Scientist: The target is a carrier domain-containing protein from an unclassified Marinomonas, and the binder is an antibody Fv.

Target sequence: MSNYAASIPENKLALRSCLLSLLQGVNDLDEQENLVYYGLGSLQIMNLSIYWRNAGLAVNFIDLVKTPTLAAWWQLIEEKH

Starting design: VH: QVQLQESGPGLVAPSQSLSITCTVSGFSLTNYPINWVRQPPGKGLEWLGMIFLDGSARYNSALKSRLSISKDNSKSQVFLKMNSLHTDDTARYYCARPGSRPKIYWGQGTTLTVSS VL: DIVLTQSPASLSASVGETVTITCRASGNVFLILAWYQQKQGKSPQLLVYSASNLLDGVPSRFSGSGSGTQYSLKINSLQPEDFGSYYCQHFSNFPRTFGGGTKLEIK

Predicted complex (target, then binder):
């Protein structure tokens, strides 16, 4: 659980599970909802960008914060993987 | 159909306690966090805190020792409690929910006056 | 805690003018900054999120910009409905503080 964000999500469900583990008490998340309004912070987003880059995914922090939704992040992962 | 409505005592004496209720409809509190924001007359907005879906909360650092936010999911109610009131706590109090794309839904606010 | 300092605190301008409101953060907010408009007697309304993204329905004469600790809201060709108060808020961490506000009045 604590290392869930250390790997690139294999599919959209895996990304969803990763994000739900970072959000406090969220059991269901609309993929278009702004993650920041649910409590996700800059440190968590930065750590994700670092972990994913270290695993070979060319995604940077700025891309993640500009459109902080499950849908947009999955699109970035698909494009860069 | 998303609605938030604040209700409270209106007038409270200093040193007493406040409880303001945010009653919500059109959504479930198990799916959305709720923020509390206040605005003193003629002044700016101040973030008070946020209650997460699991009932845990984060608070304004300067007010943390006096604030408590809780909820009852089955009643669709969120509660803001503040102890040891000062005249500086006079303000309009709002609750707010995040929304899709990324509109924020606000209540109309309720006014609290703290006066001897 | 990150403190957001808005300037100016108040501003008088004429219809048709262009104005810029600034929000300075005491620490990096990493573009995770929103702008709100509040008309007298009403609840605040979100205009901009993630520093530069306009909410659907917000006129294109509004634009947000900035990075790091310096952010701006620009309103081109002011219209009568643009007068009111403007606030920035960050969501980079907790607490999610607001700026002190800018009151924009018609001249």
């Amino acid at each position: 659980m604590s290392n869930y964000a250390a790997s690139i999500p294999e599919n959209k469900l895996a990304l969803r599970s990763c994000l739900l583990s970072l959000l406090q008490g969220v059991n269901d998340l609309d993929e278009q909802e702004n993650l920041v309004y649910y409590g996700l912070g800059s440190l968590q987003i930065m750590n994700l960008s670092i972990y994913w880059r270290n695993a070979g995914l060319a995604v940077n922090f700025i891309d993640l914060v500009k459109t902080p939704t499950l849908a947009a992040w999955w699109q970035l992962i698909e494009e860069k993987h | 159909q998303v609605q938030l409505q604040e209700s409270g005592p209106g007038l409270v004496a200093p040193s007493q306690s406040l409880s303001i209720t945010c009653t919500v409809s059109g959504f479930s509190l198990t799916n959305y966090p709720i923020n509390w924001v206040r605005q003193p007359p003629g002044k700016g907005l101040e973030w008070l805190g946020m209650i997460f879906l699991d009932g845990s909360a984060r608070y304004n650092s300067a007010l943390k020792s006096r604030l408590s936010i809780s909820k009852d999911n089955s009643k669709s109610q969120v509660f803001l409690k503040m102890n040891s009131l000062h005249t500086d706590d006079t303000a309009r109090y709002y609750c707010a929910r995040p929304g899709s794309r990324p509109k924020i839904y606000w209540g109309q606010g309720t006014t609290l006056t703290v006066s001897s | 805690d990150i403190v957001l300092t808005q300037s100016p605190a108040s501003l008088s301008a004429s219809v048709g003018e262009t104005v810029t409101i600034t929000c300075r953060a005491s620490g990096n907010v990493f573009l995770i900054l929103a702008w709100y408009q509040q008309k007298q007697g009403k609840s605040p309304q979100l205009l901009v999120y993630s520093a530069s993204n306009l909410l659907d329905g917000v006129p294109s004469r509004f634009s947000g910009s900035g990075s790091g600790t310096q952010y701006s809201l620009k309103i081109n060709s002011l219209q009568p409905e643009d007068f009111g108060s403007y606030y920035c808020q960050h969501f980079s961490n907790f607490p999610r503080t607001f700026g002190g506000g800018t009151k924009l009045e018609i001249k």

How does this design sit on the target?

Colleague: All structures and outcomes here come from computation, not experiment. Numbering is sequential along each chain. HC and LC mark the binder's heavy and light chains, and unlabelled residues belong to the target.

The heavy chain covers the target loops around Gly25 and Gln32, along with helical Tyr37 and Tyr38. LC Phe30, LC Leu31 and LC Ile32 lie against a largely hydrophobic surface of Val36, Ser42, Met46, Phe61, Ile62 and Val65. LC Phe91 rests on Val36 and Tyr37, while LC Ser92 hydrogen-bonds to Ser42 and LC Arg96 to the backbone of Val36 and Leu40. This is our first working design.

Scientist: In the first round, how does HC Pro102 to Tyr fare against it?

Colleague: About equally, by prediction, so it is not kept. The CDR-H3 proline only grazes Asn34 and Tyr37, whereas tyrosine lies against Asn34, Pro68 and Thr69. HC Ser100 loses its hydrogen bond to Glu33, however, which may offset the added packing.

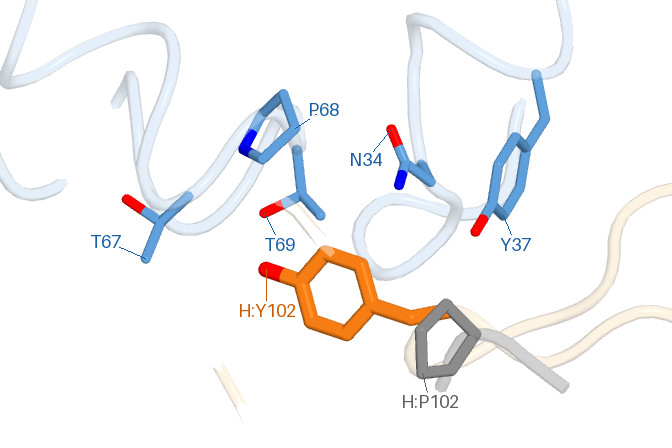
HC Pro102 to Tyr, with the old side chain in gray, the new one in orange and target residues, including Asn34, Pro68 and Thr69, in blue. Each close-up shows one of several predicted models, with close polar atoms joined by dashes; the text follows the consensus of the predictions, so the two can differ.

Scientist: Would binding be better or worse after HC Arg101 to Thr, LC Phe30 to Ser and LC Ser52 to Gln?

Colleague: Worse, the prediction says. Threonine gives up arginine's hydrogen bond and packing with Gln32. The small LC Ser30 still meets Phe61 but not Ser42 or Met46, and LC Gln52 loses the hydrogen bond to Lys66. Any of these losses could contribute.

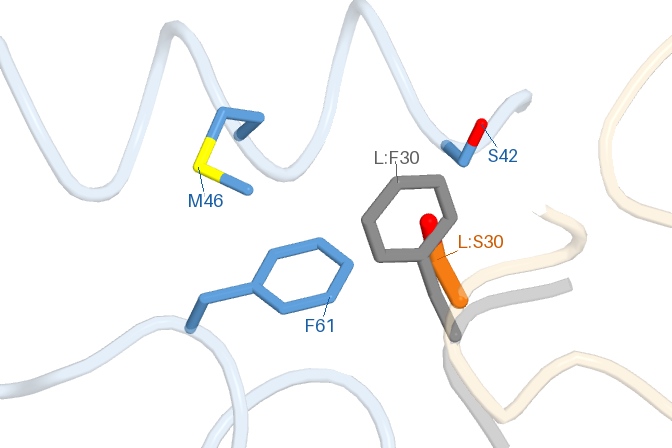
LC Phe30 to Ser beside target Ser42, Met46 and Phe61.

Scientist: Tell me whether HC Ile104 to Ala hurts or helps.

Colleague: Neither, as modelled, and isoleucine stays. Alanine is too short to reach Tyr37 from this CDR-H3 position. That contact may be dispensable, or new hydrogen bonds elsewhere, to Gly25 and Glu33, may compensate.

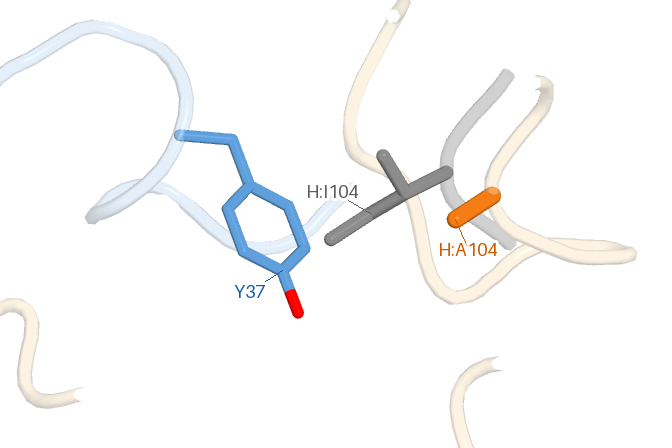
HC Ile104 to Ala beside target Tyr37.

Scientist: True or false: HC Leu53 to Gln would boost affinity.

Colleague: True, predicted affinity rises, and this becomes the working design. In CDR-H2, leucine simply rests against Gly25 and Val26. Glutamine keeps the Val26 contact and hydrogen-bonds to the Asp28 backbone, while the main chains of HC Gln53 and HC Asp54 bond to that of Gly25. A loop with exposed backbone groups plausibly suits an amide better than a hydrocarbon.

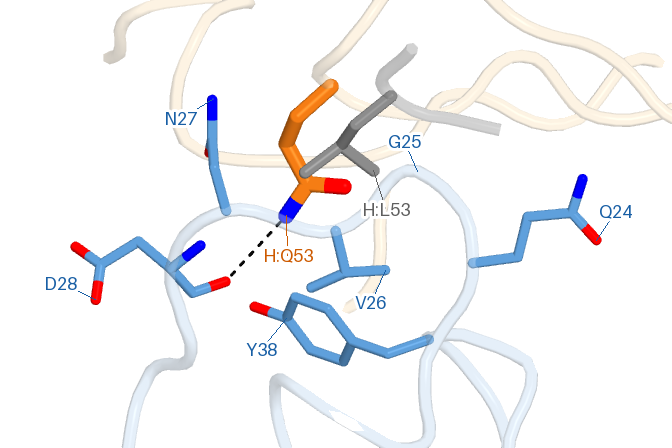
HC Leu53 to Gln along the target loop from Gln24 to Asp28.

Scientist: Do LC Ile32 to Leu, LC Tyr49 to Trp and LC Asn53 to Ser cost us anything?

Colleague: No, computed binding holds, but they are not adopted. Leucine covers Val36, Ser42 and Val65 as isoleucine does, and serine preserves the hydrogen bond to the Lys66 backbone. The framework tryptophan sits against Asn34, Thr67 and Pro68, where tyrosine makes only glancing contact, yet the set brings no clear gain.

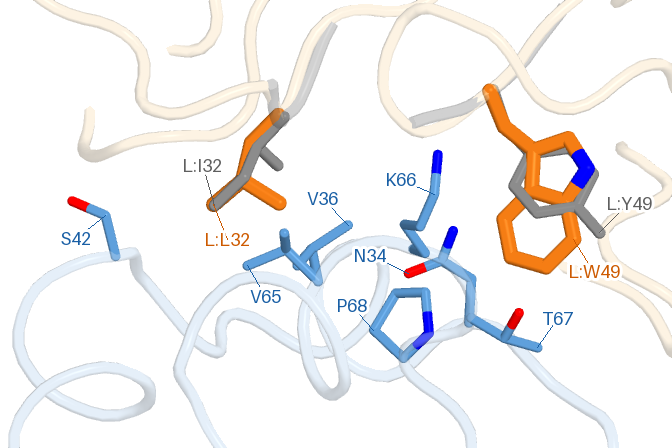
LC Ile32 to Leu and LC Tyr49 to Trp, with target Asn34, Val36, Ser42, Val65 and Pro68.

Scientist: Do HC Phe52 to Arg and LC Ser92 to Pro leave affinity intact?

Colleague: No, predicted affinity drops sharply. The complex cannot be placed reliably, so the new contacts are unknown. In the working design, HC Phe52 lies on Gly25 and Val26, and LC Ser92 bonds to Ser42 through backbone and side chain. Proline could disrupt that CDR-L3 arrangement, but the arginine could also be responsible.

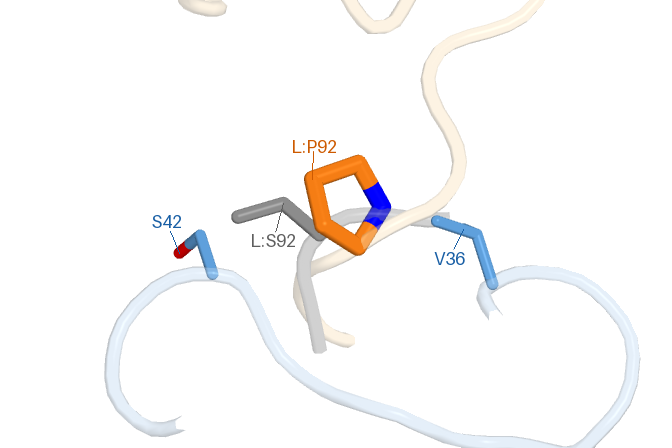
LC Ser92 to Pro, with target Val36 and Ser42.

Scientist: How does a variant with HC Pro102 to Asn, LC Ile32 to Leu and LC Asn53 to Ser compare?

Colleague: It is predicted to fare better, and all three mutations enter the working design. HC Asn102 hydrogen-bonds to Asn34 and Tyr37, which proline hardly reaches. LC Leu32 contacts Ser42 and Val65, though no longer Val36, and LC Ser53 keeps the Lys66 backbone bond. The new polar contacts are a plausible cause, since tyrosine's packing at HC 102 brings no gain, but asparagine is not tested alone.

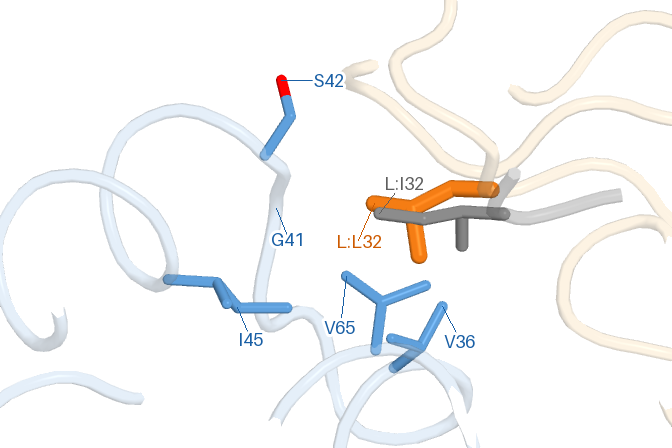
LC Ile32 to Leu among target Val36, Ser42, Ile45 and Val65.

Scientist: Is binding stronger or weaker with HC Met50 to Trp, HC Gln53 to Ile and LC Leu32 to Asp?

Colleague: Far weaker, as computed. Tryptophan extends methionine's Tyr38 contact to Tyr37 and Gly39, and isoleucine touches Gly25 and Val26 but lacks glutamine's amide. Aspartate bonds to Ser42 while giving up Val65. Burying its charge beside Val36 may be costly, though the other mutations could share the blame, and HC Asn102 also loses its bond to Tyr37.

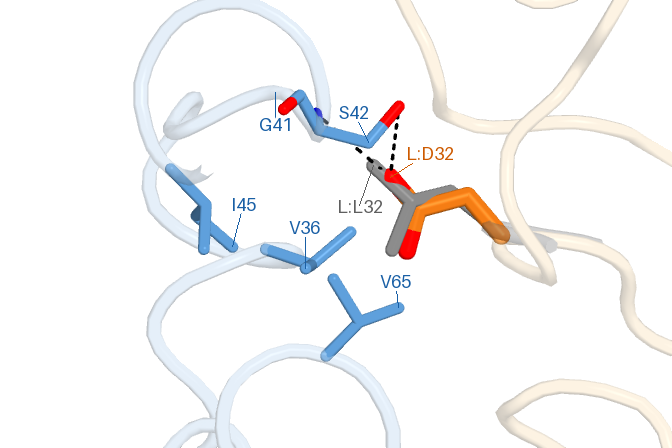
LC Leu32 to Asp among target Val36, Ser42, Ile45 and Val65.

Scientist: Do LC Phe30 to Leu, LC Leu31 to Phe and LC Ser50 to Ala help or hurt?

Colleague: They hurt predicted binding badly. LC Leu30 no longer reaches Met46, while LC Phe31 puts a bulkier group against the same Ile62 and Val65. In CDR-L2, alanine loses serine's hydrogen bond to the Val65 backbone, and the bond from HC Asn102 to Tyr37 disappears again. Their separate effects cannot be told apart.

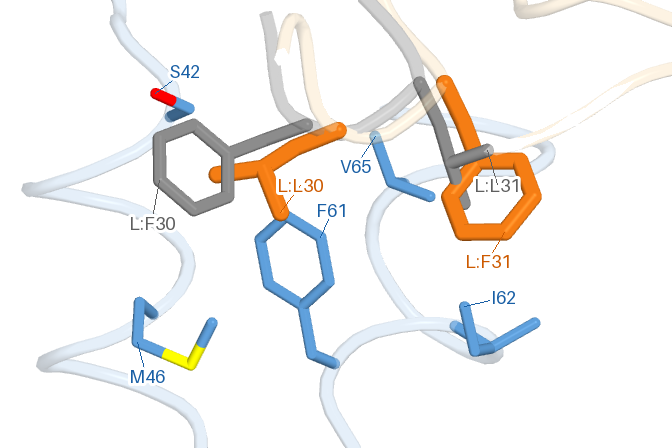
LC Phe30 to Leu and LC Leu31 to Phe facing target Met46, Phe61, Ile62 and Val65.

Scientist: True or false: LC Phe30 to Tyr would raise affinity.

Colleague: False; expected affinity stays level, and phenylalanine remains. Either ring at this CDR-L1 position spans Ser42, Met46 and Phe61, and the added hydroxyl finds no hydrogen-bond partner on the target.

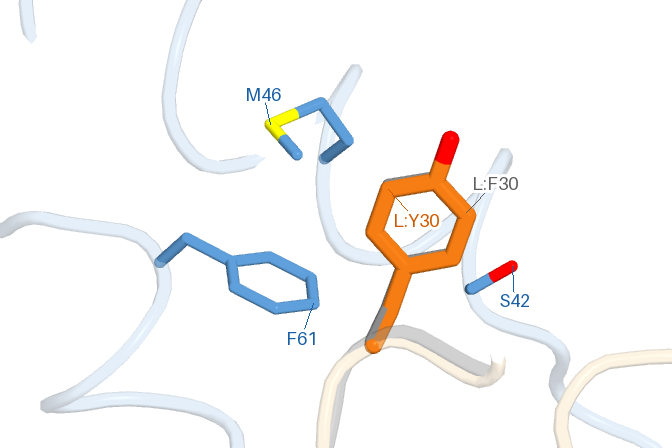
LC Phe30 to Tyr beside target Ser42, Met46 and Phe61.

Scientist: Is there a cost to HC Asp54 to Arg with LC Ser50 to Gly?

Colleague: Yes, modelled binding weakens. Arginine keeps the Gly25 contact and adds hydrogen bonds to Gly25 and Asn27, but glycine loses the Val65 backbone bond and the packing against Val65 and Lys66. Both variants that remove LC Ser50 fare worse, which suggests it matters, although neither isolates it.

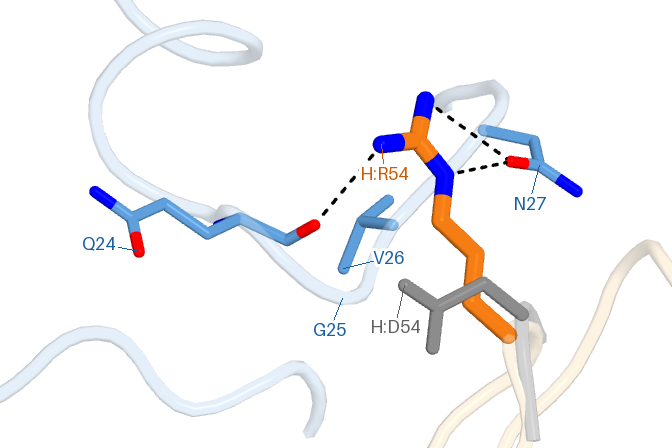
HC Asp54 to Arg near target Gln24, Gly25, Val26 and Asn27.

Scientist: Does affinity survive HC Phe52 to Gly?

Colleague: Yes, it is predicted to stay intact, though the working design is unchanged. The ring, here resting on Gln24, gives way to a residue that only brushes Gly25, and HC Met50 loses contact with Tyr38. This CDR-H2 aromatic seems to contribute little.

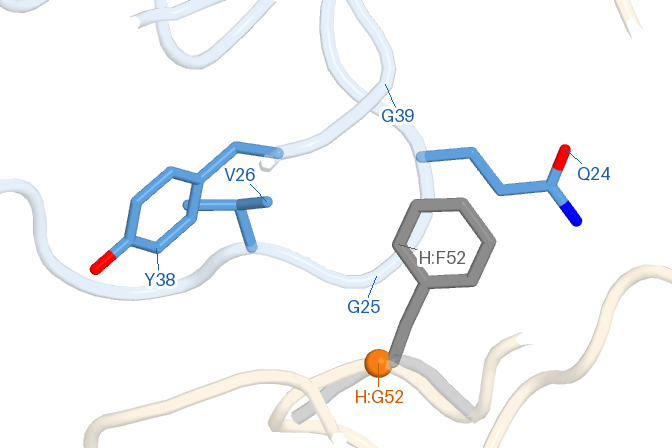
HC Phe52 to Gly near target Gln24, Gly25 and Tyr38.

Scientist: Briefly, how does LC Leu31 to Ile fare?

Colleague: About the same in the prediction, so leucine stays. Isoleucine keeps Val65 and trades Ile62 for Lys66. Either aliphatic shape appears to suit this part of the helix.

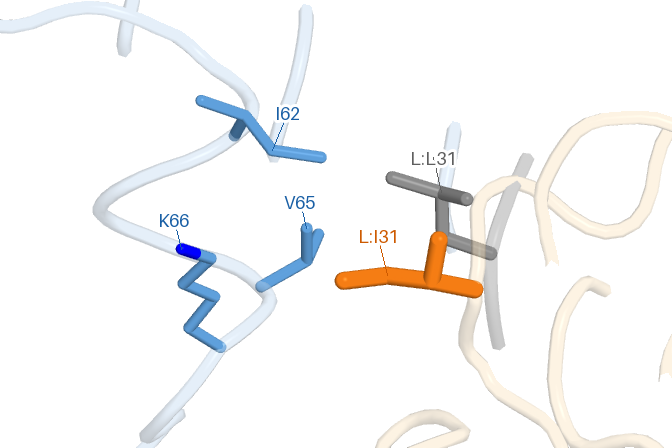
LC Leu31 to Ile facing target Ile62, Val65 and Lys66.

Scientist: Would it bind better or worse with LC Tyr49 to Lys and LC Phe94 to Ser?

Colleague: Much worse, by prediction. Lysine, like tyrosine, only skims the target, while serine removes the CDR-L3 ring from Gly39. Glycine leaves its backbone accessible, so a flat ring may be valuable there. HC Arg101 and HC Asn102 also lose their bonds to Gln32 and Tyr37, and a new salt bridge from HC Arg97 to Glu33 apparently cannot compensate. Either mutation could drive the loss.

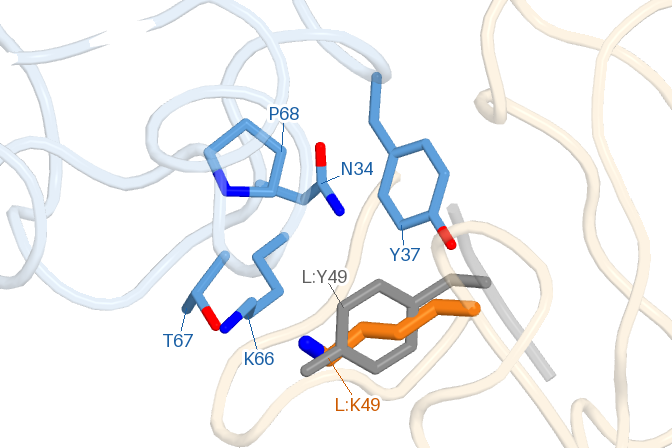
LC Tyr49 to Lys near target Asn34, Tyr37, Lys66 and Pro68.

Scientist: Say whether HC Pro33 to Val with LC Ser53 to Gln hurts or helps.

Colleague: It helps predicted binding, and both join the working design. In CDR-H1, valine rests on Tyr38 as proline does. LC Gln53 lies against Lys66 instead of bonding to its backbone. Meanwhile HC Gln53 gains hydrogen bonds to the backbone of Asn27 and Asp28, so the benefit may be indirect. The local contacts alone do not explain it.

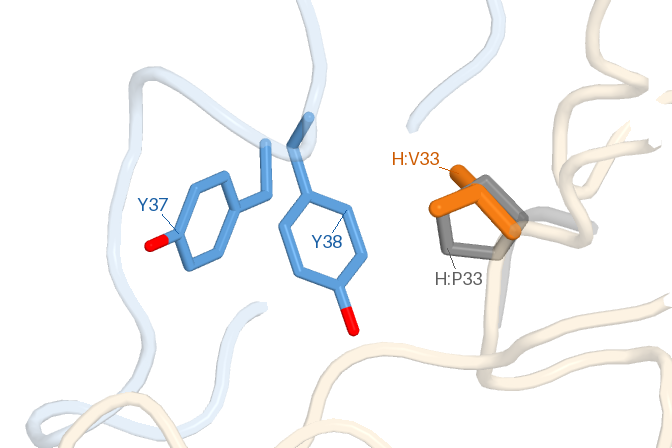
HC Pro33 to Val beside target Tyr37 and Tyr38.

Scientist: True or false: LC Phe30 to Ser with LC Ser92 to Thr would increase affinity.

Colleague: False; computed affinity is about level, and neither is kept. LC Ser30 retains only Phe61, and threonine retains only the backbone-to-backbone bond with Ser42. The contacts do not show why these losses are tolerated. The result hints that the earlier drop involving LC Ser30 owes more to its companion mutations, although the background differs.

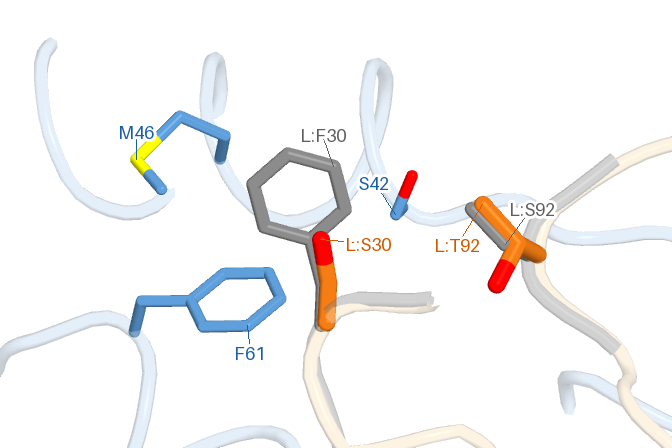
LC Phe30 to Ser and LC Ser92 to Thr, with target Ser42, Met46 and Phe61.

Scientist: Does HC Ser100 to Asn cost any binding?

Colleague: No, binding is expected to hold, and serine stays. Asparagine still lies against Gln32 but loses the hydrogen bond to Asp30, suggesting that this CDR-H3 bond is not essential.

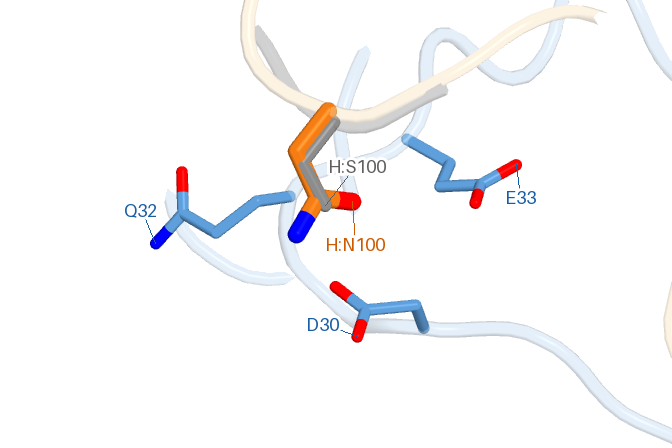
HC Ser100 to Asn near target Asp30, Gln32 and Glu33.

Scientist: Which design comes out best overall?

Colleague: The one carrying HC Pro33 to Val, HC Leu53 to Gln, HC Pro102 to Asn, LC Ile32 to Leu and, by way of serine, LC Asn53 to Gln. It is predicted to bind far better than the start, with a confidently modelled interface.

Final design: VH: QVQLQESGPGLVAPSQSLSITCTVSGFSLTNYVINWVRQPPGKGLEWLGMIFQDGSARYNSALKSRLSISKDNSKSQVFLKMNSLHTDDTARYYCARPGSRNKIYWGQGTTLTVSS VL: DIVLTQSPASLSASVGETVTITCRASGNVFLLLAWYQQKQGKSPQLLVYSASQLLDGVPSRFSGSGSGTQYSLKINSLQPEDFGSYYCQHFSNFPRTFGGGTKLEIK

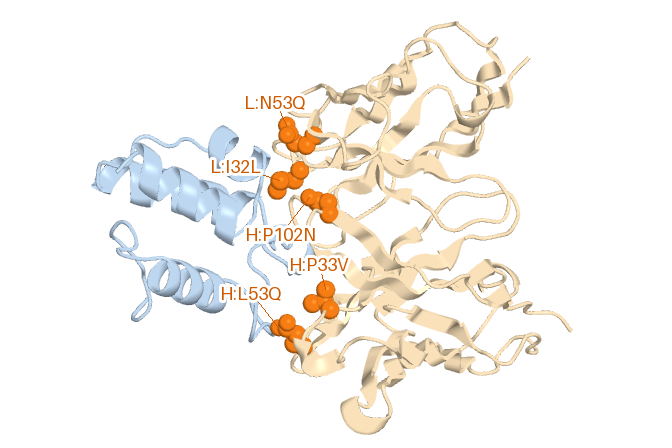
The whole final complex, with the target in pale blue, the binder in pale orange and the side chains that differ from the start as orange spheres.

Scientist: So what does this target want from a binder?

Colleague: The predictions favor amide side chains at two heavy-chain sites: glutamine at HC 53 for the backbone from Gly25 to Asp28 and, less certainly, asparagine at HC 102 for Asn34 and Tyr37. Valine at HC 33 and glutamine at LC 53 are favored as a pair. Around Val65, they favor leucine or isoleucine at LC 31 and LC 32, with LC Ser50 bonding to the backbone. LC Phe91, LC Ser92 and LC Arg96 hold the stretch from Val36 to Ser42, though of these only LC 92 is varied, and it accepts threonine.

Extra bulk alone earns little, and the rings at HC 52 and LC 30 can be lost in some settings. The warnings all come from combined mutations, but the predictions argue against a charge at LC 32, proline at LC 92 paired with arginine at HC 52, removing the LC Ser50 hydroxyl, and replacing either LC Tyr49 and LC Phe94 or HC Arg101 and LC Ser52 together.